# Mutating a minibinder against a Microbacteriaceae thioredoxin family protein

The target is a thioredoxin family protein from Microbacteriaceae.

Target sequence: MKIEVLHIDDCPNWEAAGVRVKEALAELGDVSTVVDFRLLSTPDEAARTPFAGSPTISVDGEDLFPSEGRTSDLACRIYFTPDGLAGLPTVQQLIEAIEHHEH

Starting binder sequence: SLNERLIAEGKEILAEYIERRERLQARFDAYVAEQGGVETEKIQFIRELFQAFNSYMRSAQIALNEEGDAEAAKRILDELKPILEEIEKQLN

Predicted structure:
């Protein structure tokens, strides 16, 4: 399993996204999955990925949180969370999404 | 047909949401000016909400105008509404 945090310069949440992904993996007992950060600088680069706004978290090349608002535009992303709209998913959302992806 | 009626209703709702967004944009611009142009975390979050709105709006336009997919359009419009509500909450 390969996890990437896809991000752009104008959106500050990418490092915190990586921290939350690592926390989710630790809760799942996963010590081997590598989390990479990938900076996207152009719309063409974004179009070759599952990018849907920064940060996008991909697992094996697929957006962990698919949405109908996906775009190759270089823009920030909003997540719908139980605590309201935010720039990041919660750690619990990440745990559940990673578990669902593995099955 | 039912699908044609649902498409027409979706277009009216989308137009209403775009008009609300325009009014919220004017309020946001006034708020930013009041802050002297300082980029706070709140201002950055509101910009992110507007960017998310623009993305969902384009997806809704495609569903309604190009694909004729009323069900997809409804799901997207249901996501647009809370984005508008959050922008308004942040500005109140």
């Amino acid at each position: 399993m390969k996890i990437e945090v896809l991000h752009i310069d104008d959106c500050p949440n990418w490092e915190a996204a990586g921290v939350r992904v690592k926390e989710a993996l630790a809760e799942l007992g996963d010590v081997s999955t590598v989390v990479d950060f990938r900076l996207l600088s152009t719309p063409d680069e974004a179009a070759r990925t599952p990018f849907a706004g920064s940060p996008t978290i991909s697992v094996d090349g697929e957006d962990l949180f698919p949405s109908e608002g996906r775009t190759s535009d270089l823009a920030c992303r909003i997540y719908f969370t139980p605590d309201g709209l935010a720039g990041l998913p919660t750690v619990q959302q990440l745990i559940e999404a990673i578990e669902h992806h593995e099955h | 047909s039912l699908n044609e009626r649902l498409i027409a209703e979706g277009k009216e709702i989308l137009a209403e949401y775009i008009e609300r967004r325009e009014r919220l944009q004017a309020r946001f611009d006034a708020y930013v000016a009041e802050q002297g142009g300082v980029e706070t975390e709140k201002i950055q979050f509101i910009r992110e909400l507007f960017q998310a709105f623009n993305s969902y709006m384009r997806s809704a336009q495609i569903a309604l105008n190009e694909e004729g997919d009323a069900e997809a359009a409804k799901r997207i419009l249901d996501e647009l509404k809370p984005i508008l509500e959050e922008i308004e909450k942040q500005l109140n």

Every structure and binding outcome here is a prediction from a modeled interface, not a measurement.

## Variant 1: R75A

R75, on the binder's third helix, forms a salt bridge with target E68. Cutting it back to alanine has a strongly negative predicted effect, and the variant has no reliable placement on the target. Alanine has neither the charge nor the reach to pair with E68, which suggests that this pairing helps anchor the binder. The starting sequence remains the best design so far.

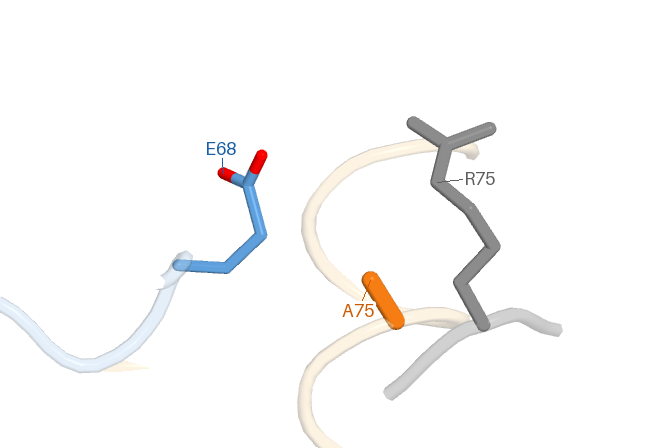
R75A beside target E68, with the old side chain in gray, the new one in orange and the target in blue. The close-ups each come from a single predicted structure, whose polar contacts are dashed; the text goes by what most predictions agree on, which may be fewer bonds.

## Variant 2: I76E

Next along helix 3, binder I76 rests against the same target residue, E68. Glutamate here is predicted to weaken binding greatly, and no convincing complex emerges. The mutation removes a nonpolar contact and puts a negative charge beside an acidic residue, so lost packing and repulsion probably both contribute.

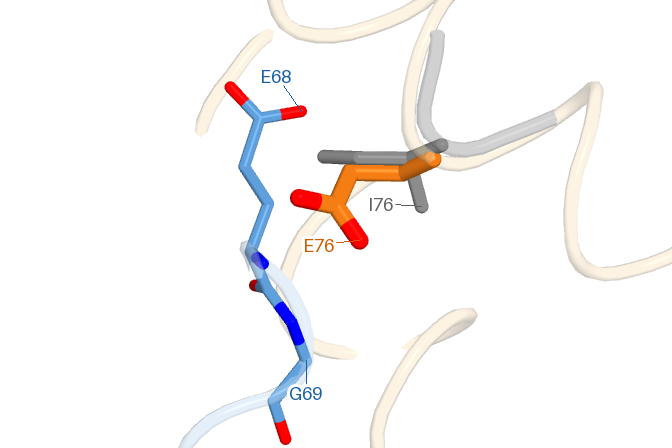
I76E laid onto the earlier design's pose, with target E68 and G69.

## Variant 3: R75K

This mutation replaces binder R75, the salt-bridge partner of target E68, with lysine. The variant ranks lower than the starting design.

K75 still forms the salt bridge and also lies against E68, but binder S59 loses its hydrogen bond to the E68 backbone. Keeping the charge is less costly than removing it with alanine, yet charge alone seems insufficient. Arginine's broad guanidinium group may hold this target loop in a position that also suits S59.

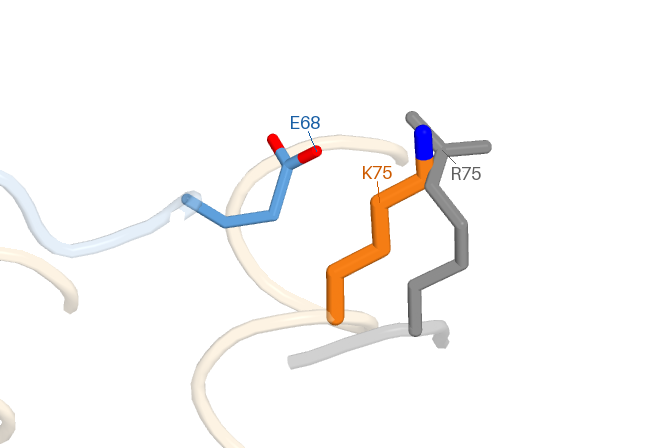
R75K shown with target E68.

## Variant 4: A52L

Binder A52 sits on helix 2, with its methyl group against target I78. Leucine in its place is computed to be highly unfavorable, and the binding mode becomes uncertain. A larger hydrophobic residue helps only when there is space to fill. Here the helix probably lies so close to the target that three extra carbons push the surfaces apart.

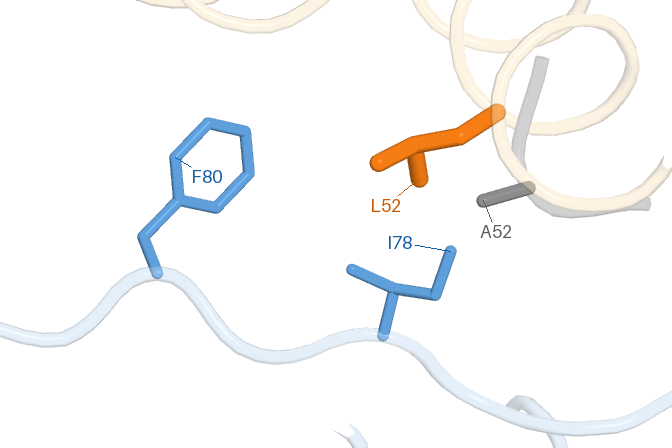
A52L with target I78 and F80.

## Variant 5: F45V

On helix 2, binder F45 contacts two hydrophobic target residues, I78 and L85. With valine there, the design ranks far lower and cannot be placed on the target with confidence. Valine is nonpolar too, but it is likely too short to span the patch that the phenyl ring covers.

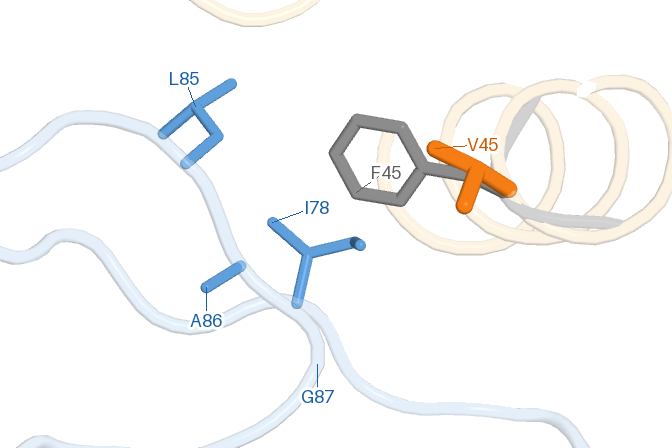
F45V overlaid on the earlier design's pose, with target I78, L85, A86 and G87.

## Variant 6: Y56V

Binder Y56, on helix 2, lies against target G69. A change to valine is predicted to be strongly deleterious, leaving no well-defined interface. Glycine has no side chain, so it exposes backbone on which a flat ring can rest. A short, branched residue probably cannot reproduce that fit.

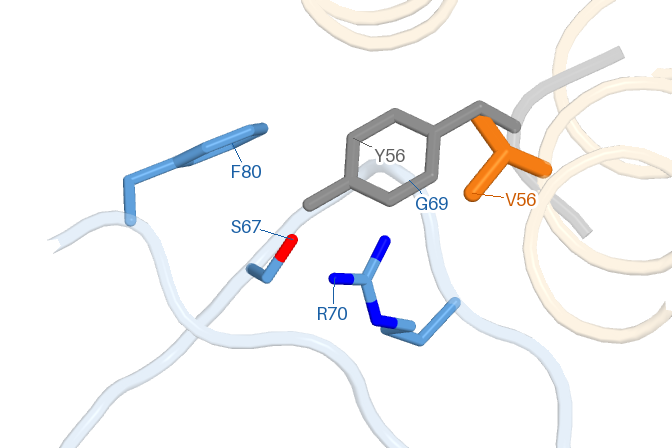
Y56V among target S67, G69, R70 and F80.

## Variant 7: A72P

Binder A72, on helix 3, only grazes target E68. The predicted effect of proline here is negative.

P72 keeps the same marginal contact, but the hydrogen bond from binder S59 to the E68 backbone disappears, as it does with R75K. Proline constrains the backbone and lacks an amide hydrogen, so it may shift the local geometry enough to disturb a contact made by the neighboring helix.

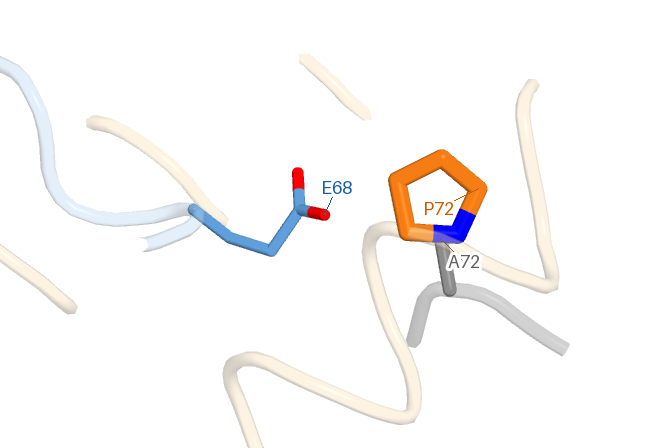
A72P near target E68.

## Variant 8: F45R

Arginine now replaces binder F45, the ring that covers target I78 and L85. The mutation is computed to be very unfavorable, and the model offers no trustworthy bound arrangement. Arginine has the length that valine lacks, but its charged tip is presumably a poor match for a nonpolar patch.

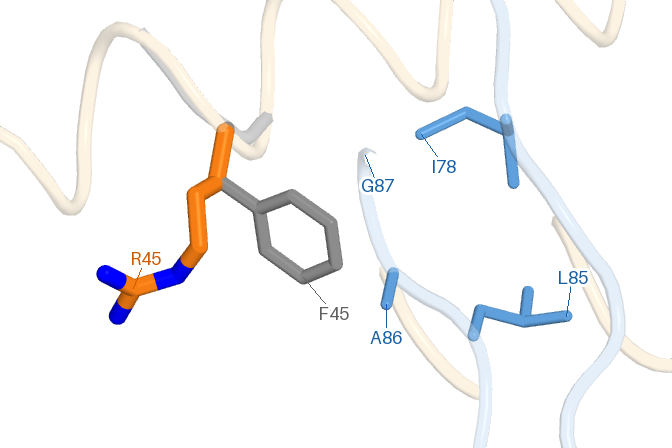
F45R superimposed on the earlier design's pose, with target I78, L85, A86 and G87.

## Variant 9: A52V

This variant puts valine at binder A52, where the alanine touches target I78. It ranks far below the starting design, with no dependable pose to inspect. Valine is smaller than leucine, but it branches right next to the backbone and is less suited to a helix. Together, the two mutations suggest that there is room for little more than a methyl group.

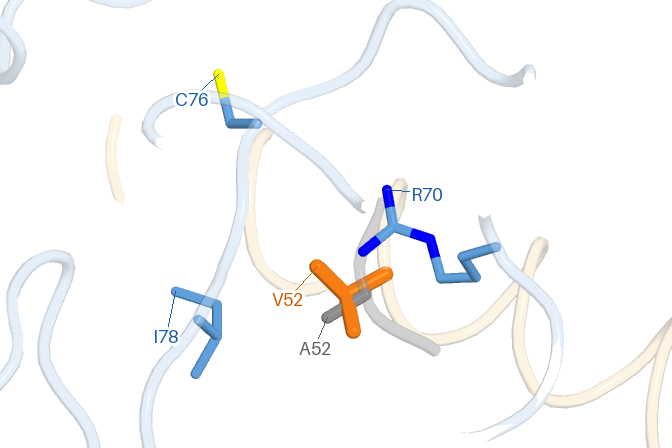
A52V with target R70, C76 and I78.

## Variant 10: Q44M

Binder Q44, on helix 2, makes glancing contact with target D10, P12 and C76. Methionine at this position is predicted to weaken binding.

M44 retains only a light touch on P12. A polar amide may suit this edge of the interface better than a nonpolar side chain, although such faint contacts do not clearly explain the result.

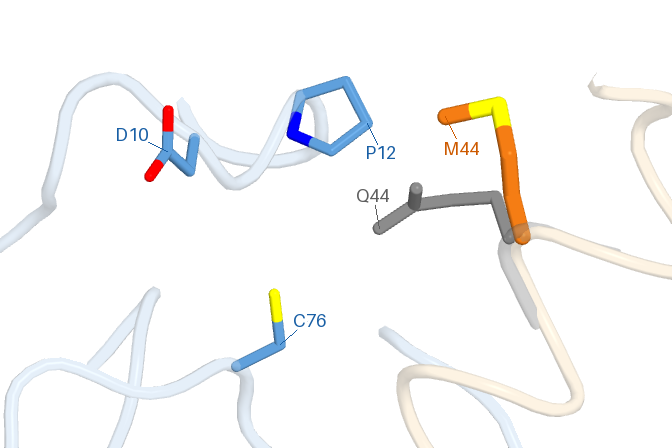
Q44M alongside target D10, P12 and C76.

## Variant 11: Y56N

Binder Y56, which covers target G69, becomes asparagine. The predicted effect is strongly negative, and the binder's position on the target is left unresolved. A small polar residue thus fares much like the small nonpolar valine, which points to the size and flat surface of tyrosine as the likely useful features.

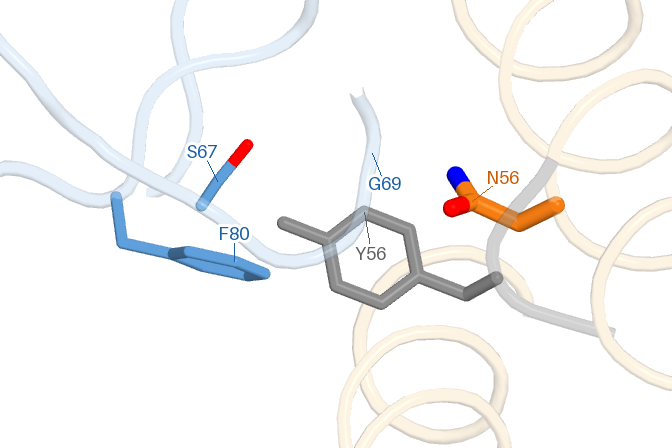
Y56N with target S67, G69 and F80.

## Variant 12: R58G

From helix 2, binder R58 forms a salt bridge with target D73. Replacing it with glycine is predicted to be severely deleterious, and no reliable complex is modeled. Glycine removes the charge pair and also tends to destabilize a helix. Either could account for the loss, and this variant cannot separate them.

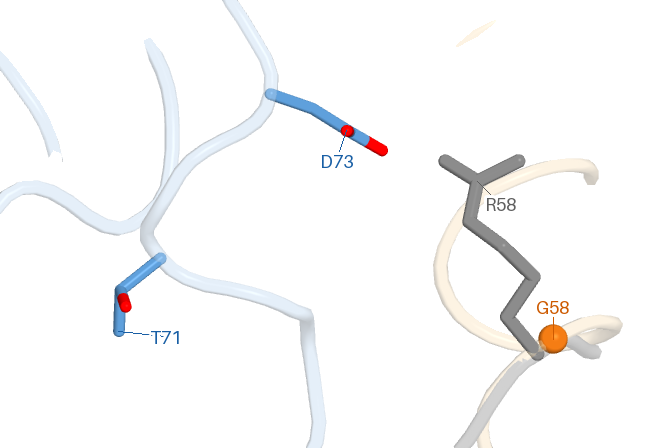
R58G next to target T71 and D73.

## Variant 13: E86N

Binder E86, toward the end of helix 3, leans against target L85. The asparagine variant ranks much lower, and its docking is uncertain. Although glutamate is charged, its two methylene groups can make nonpolar contact with a leucine. Asparagine is shorter and a poorer helix former, and both differences may matter. The starting sequence is still the best design so far.

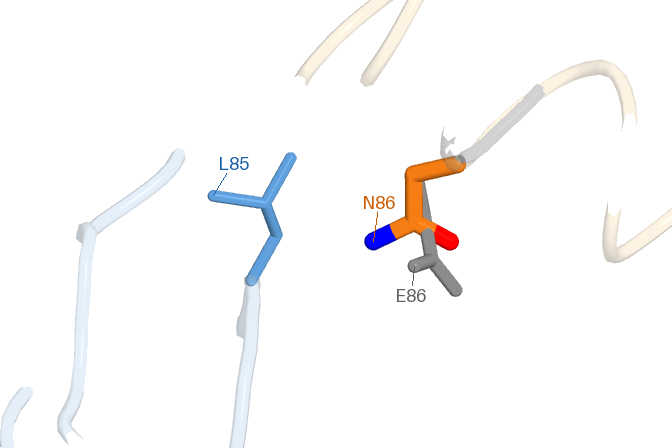
E86N laid onto the earlier design's pose, with target L85.

## Variant 14: S55T

Binder S55, on helix 2, just brushes target G69, R70 and T71. Threonine here is predicted to strengthen binding, and S55T is carried forward in the best design so far.

T55 now sits snugly against G69 and T71. Its extra methyl group probably fills a small gap along the target loop while the hydroxyl is retained. The contrast with binder position 52 is useful: alanine there is already in close contact, whereas serine here appears to leave room to grow.

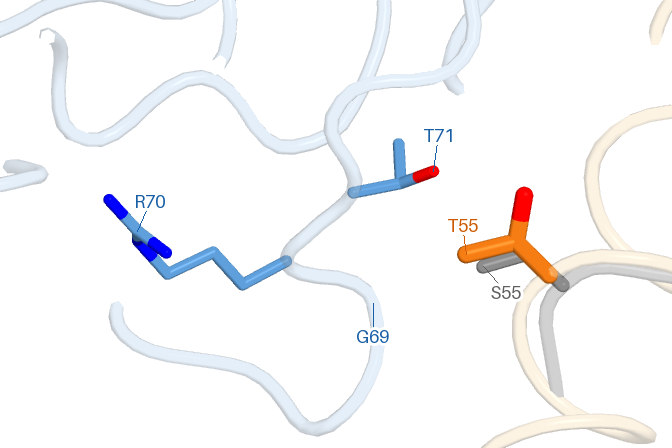
S55T with target G69, R70 and T71.

## Variant 15: F45E

In the S55T design, binder F45 contacts target I78, L85 and A86. Mutating it to glutamate is computed to be strongly unfavorable, and no credible binding geometry remains. Burying a carboxylate against these nonpolar residues would mean stripping away its water with little in return. Taken with valine and arginine, this suggests that the position needs both bulk and hydrophobicity. F45 stays.

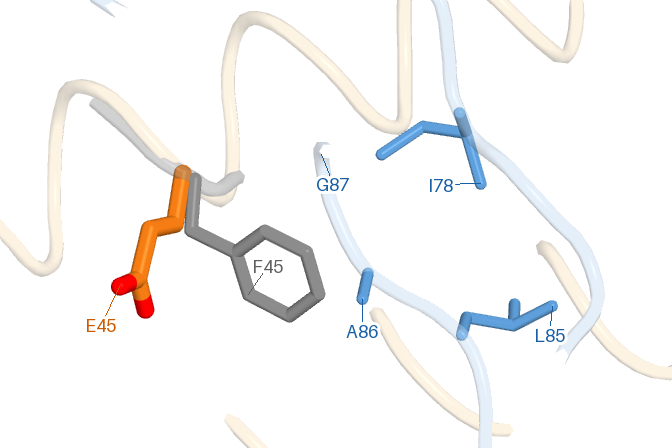
F45E overlaid on the earlier design's pose, with target I78, L85, A86 and G87.

## Variant 16: E79Q

Again starting from the S55T design, glutamine replaces binder E79, which lies on helix 3 against target F80. The mutation is predicted to be beneficial and is kept.

Q79 contacts F80 just as glutamate does, so no new partner explains the gain. A plausible reason is that a neutral amide of nearly the same shape is easier to bury beside an aromatic ring. Removing the charge may also ease repulsion from nearby target E68.

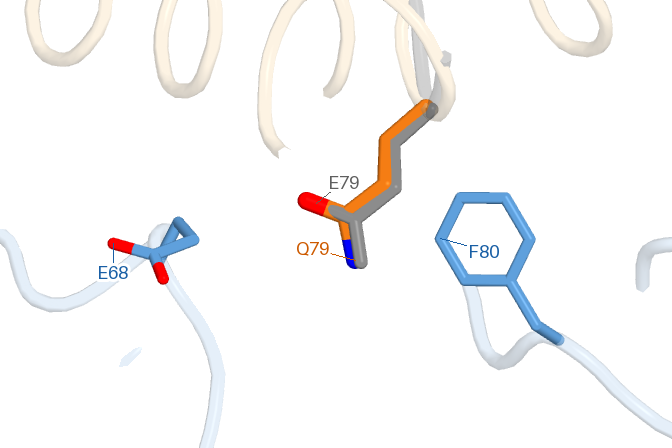
E79Q with target E68 and F80.

## The final design: S55T/E79Q

The best design overall is S55T/E79Q. It ranks far higher than the starting design, and its interface is predicted with confidence.

Final binder sequence: SLNERLIAEGKEILAEYIERRERLQARFDAYVAEQGGVETEKIQFIRELFQAFNTYMRSAQIALNEEGDAEAAKRILDQLKPILEEIEKQLN

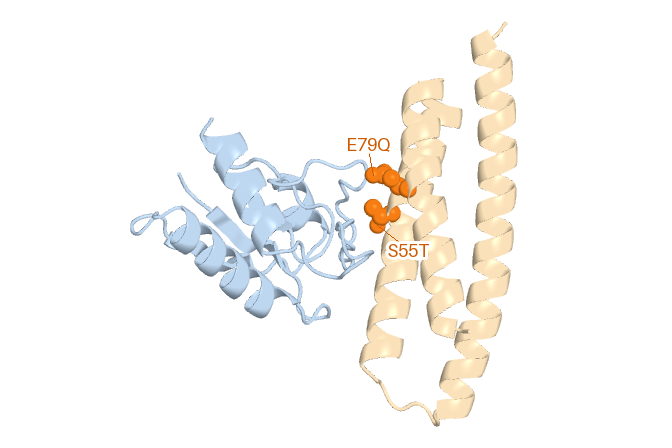
The whole final complex, with the target in pale blue, the binder in pale orange and the S55T/E79Q side chains as orange spheres.

## What this target wants from a binder

The predictions favor two binder helices laid across a surface made mostly of target loops. Target I78, F80 and L85 form its hydrophobic center, met by binder F45, E48, L49 and A52 from helix 2 and by Q79, I83 and E86 from helix 3. Among the residues tried, the preference is for a large nonpolar ring at binder position 45, a very small side chain at 52, neutral glutamine at 79, and glutamate over the shorter asparagine at 86.

Along the target loop from E68 to T71, the models favor an aromatic ring at binder position 56, threonine at 55 and a nonpolar residue at 76. Two binder arginines meet the target's acidic residues, R75 pairing with E68 and R58 with D73. Binder Q51 and S59 hydrogen-bond to the backbone of target C76 and E68, respectively. Neither is mutated here, but both variants seen to lose the S59 bond rank lower.

On the binder, the predictions argue against shrinking the rings at 45 and 56, putting charge at 45 or an acid at 76, enlarging A52, and giving up either arginine, even for lysine at 75. Proline at 72 and methionine at 44 are also disfavored. The computed gains come from conservative mutations that leave the main contacts in place: a methyl group added where packing is loose, and a charge removed beside an aromatic ring.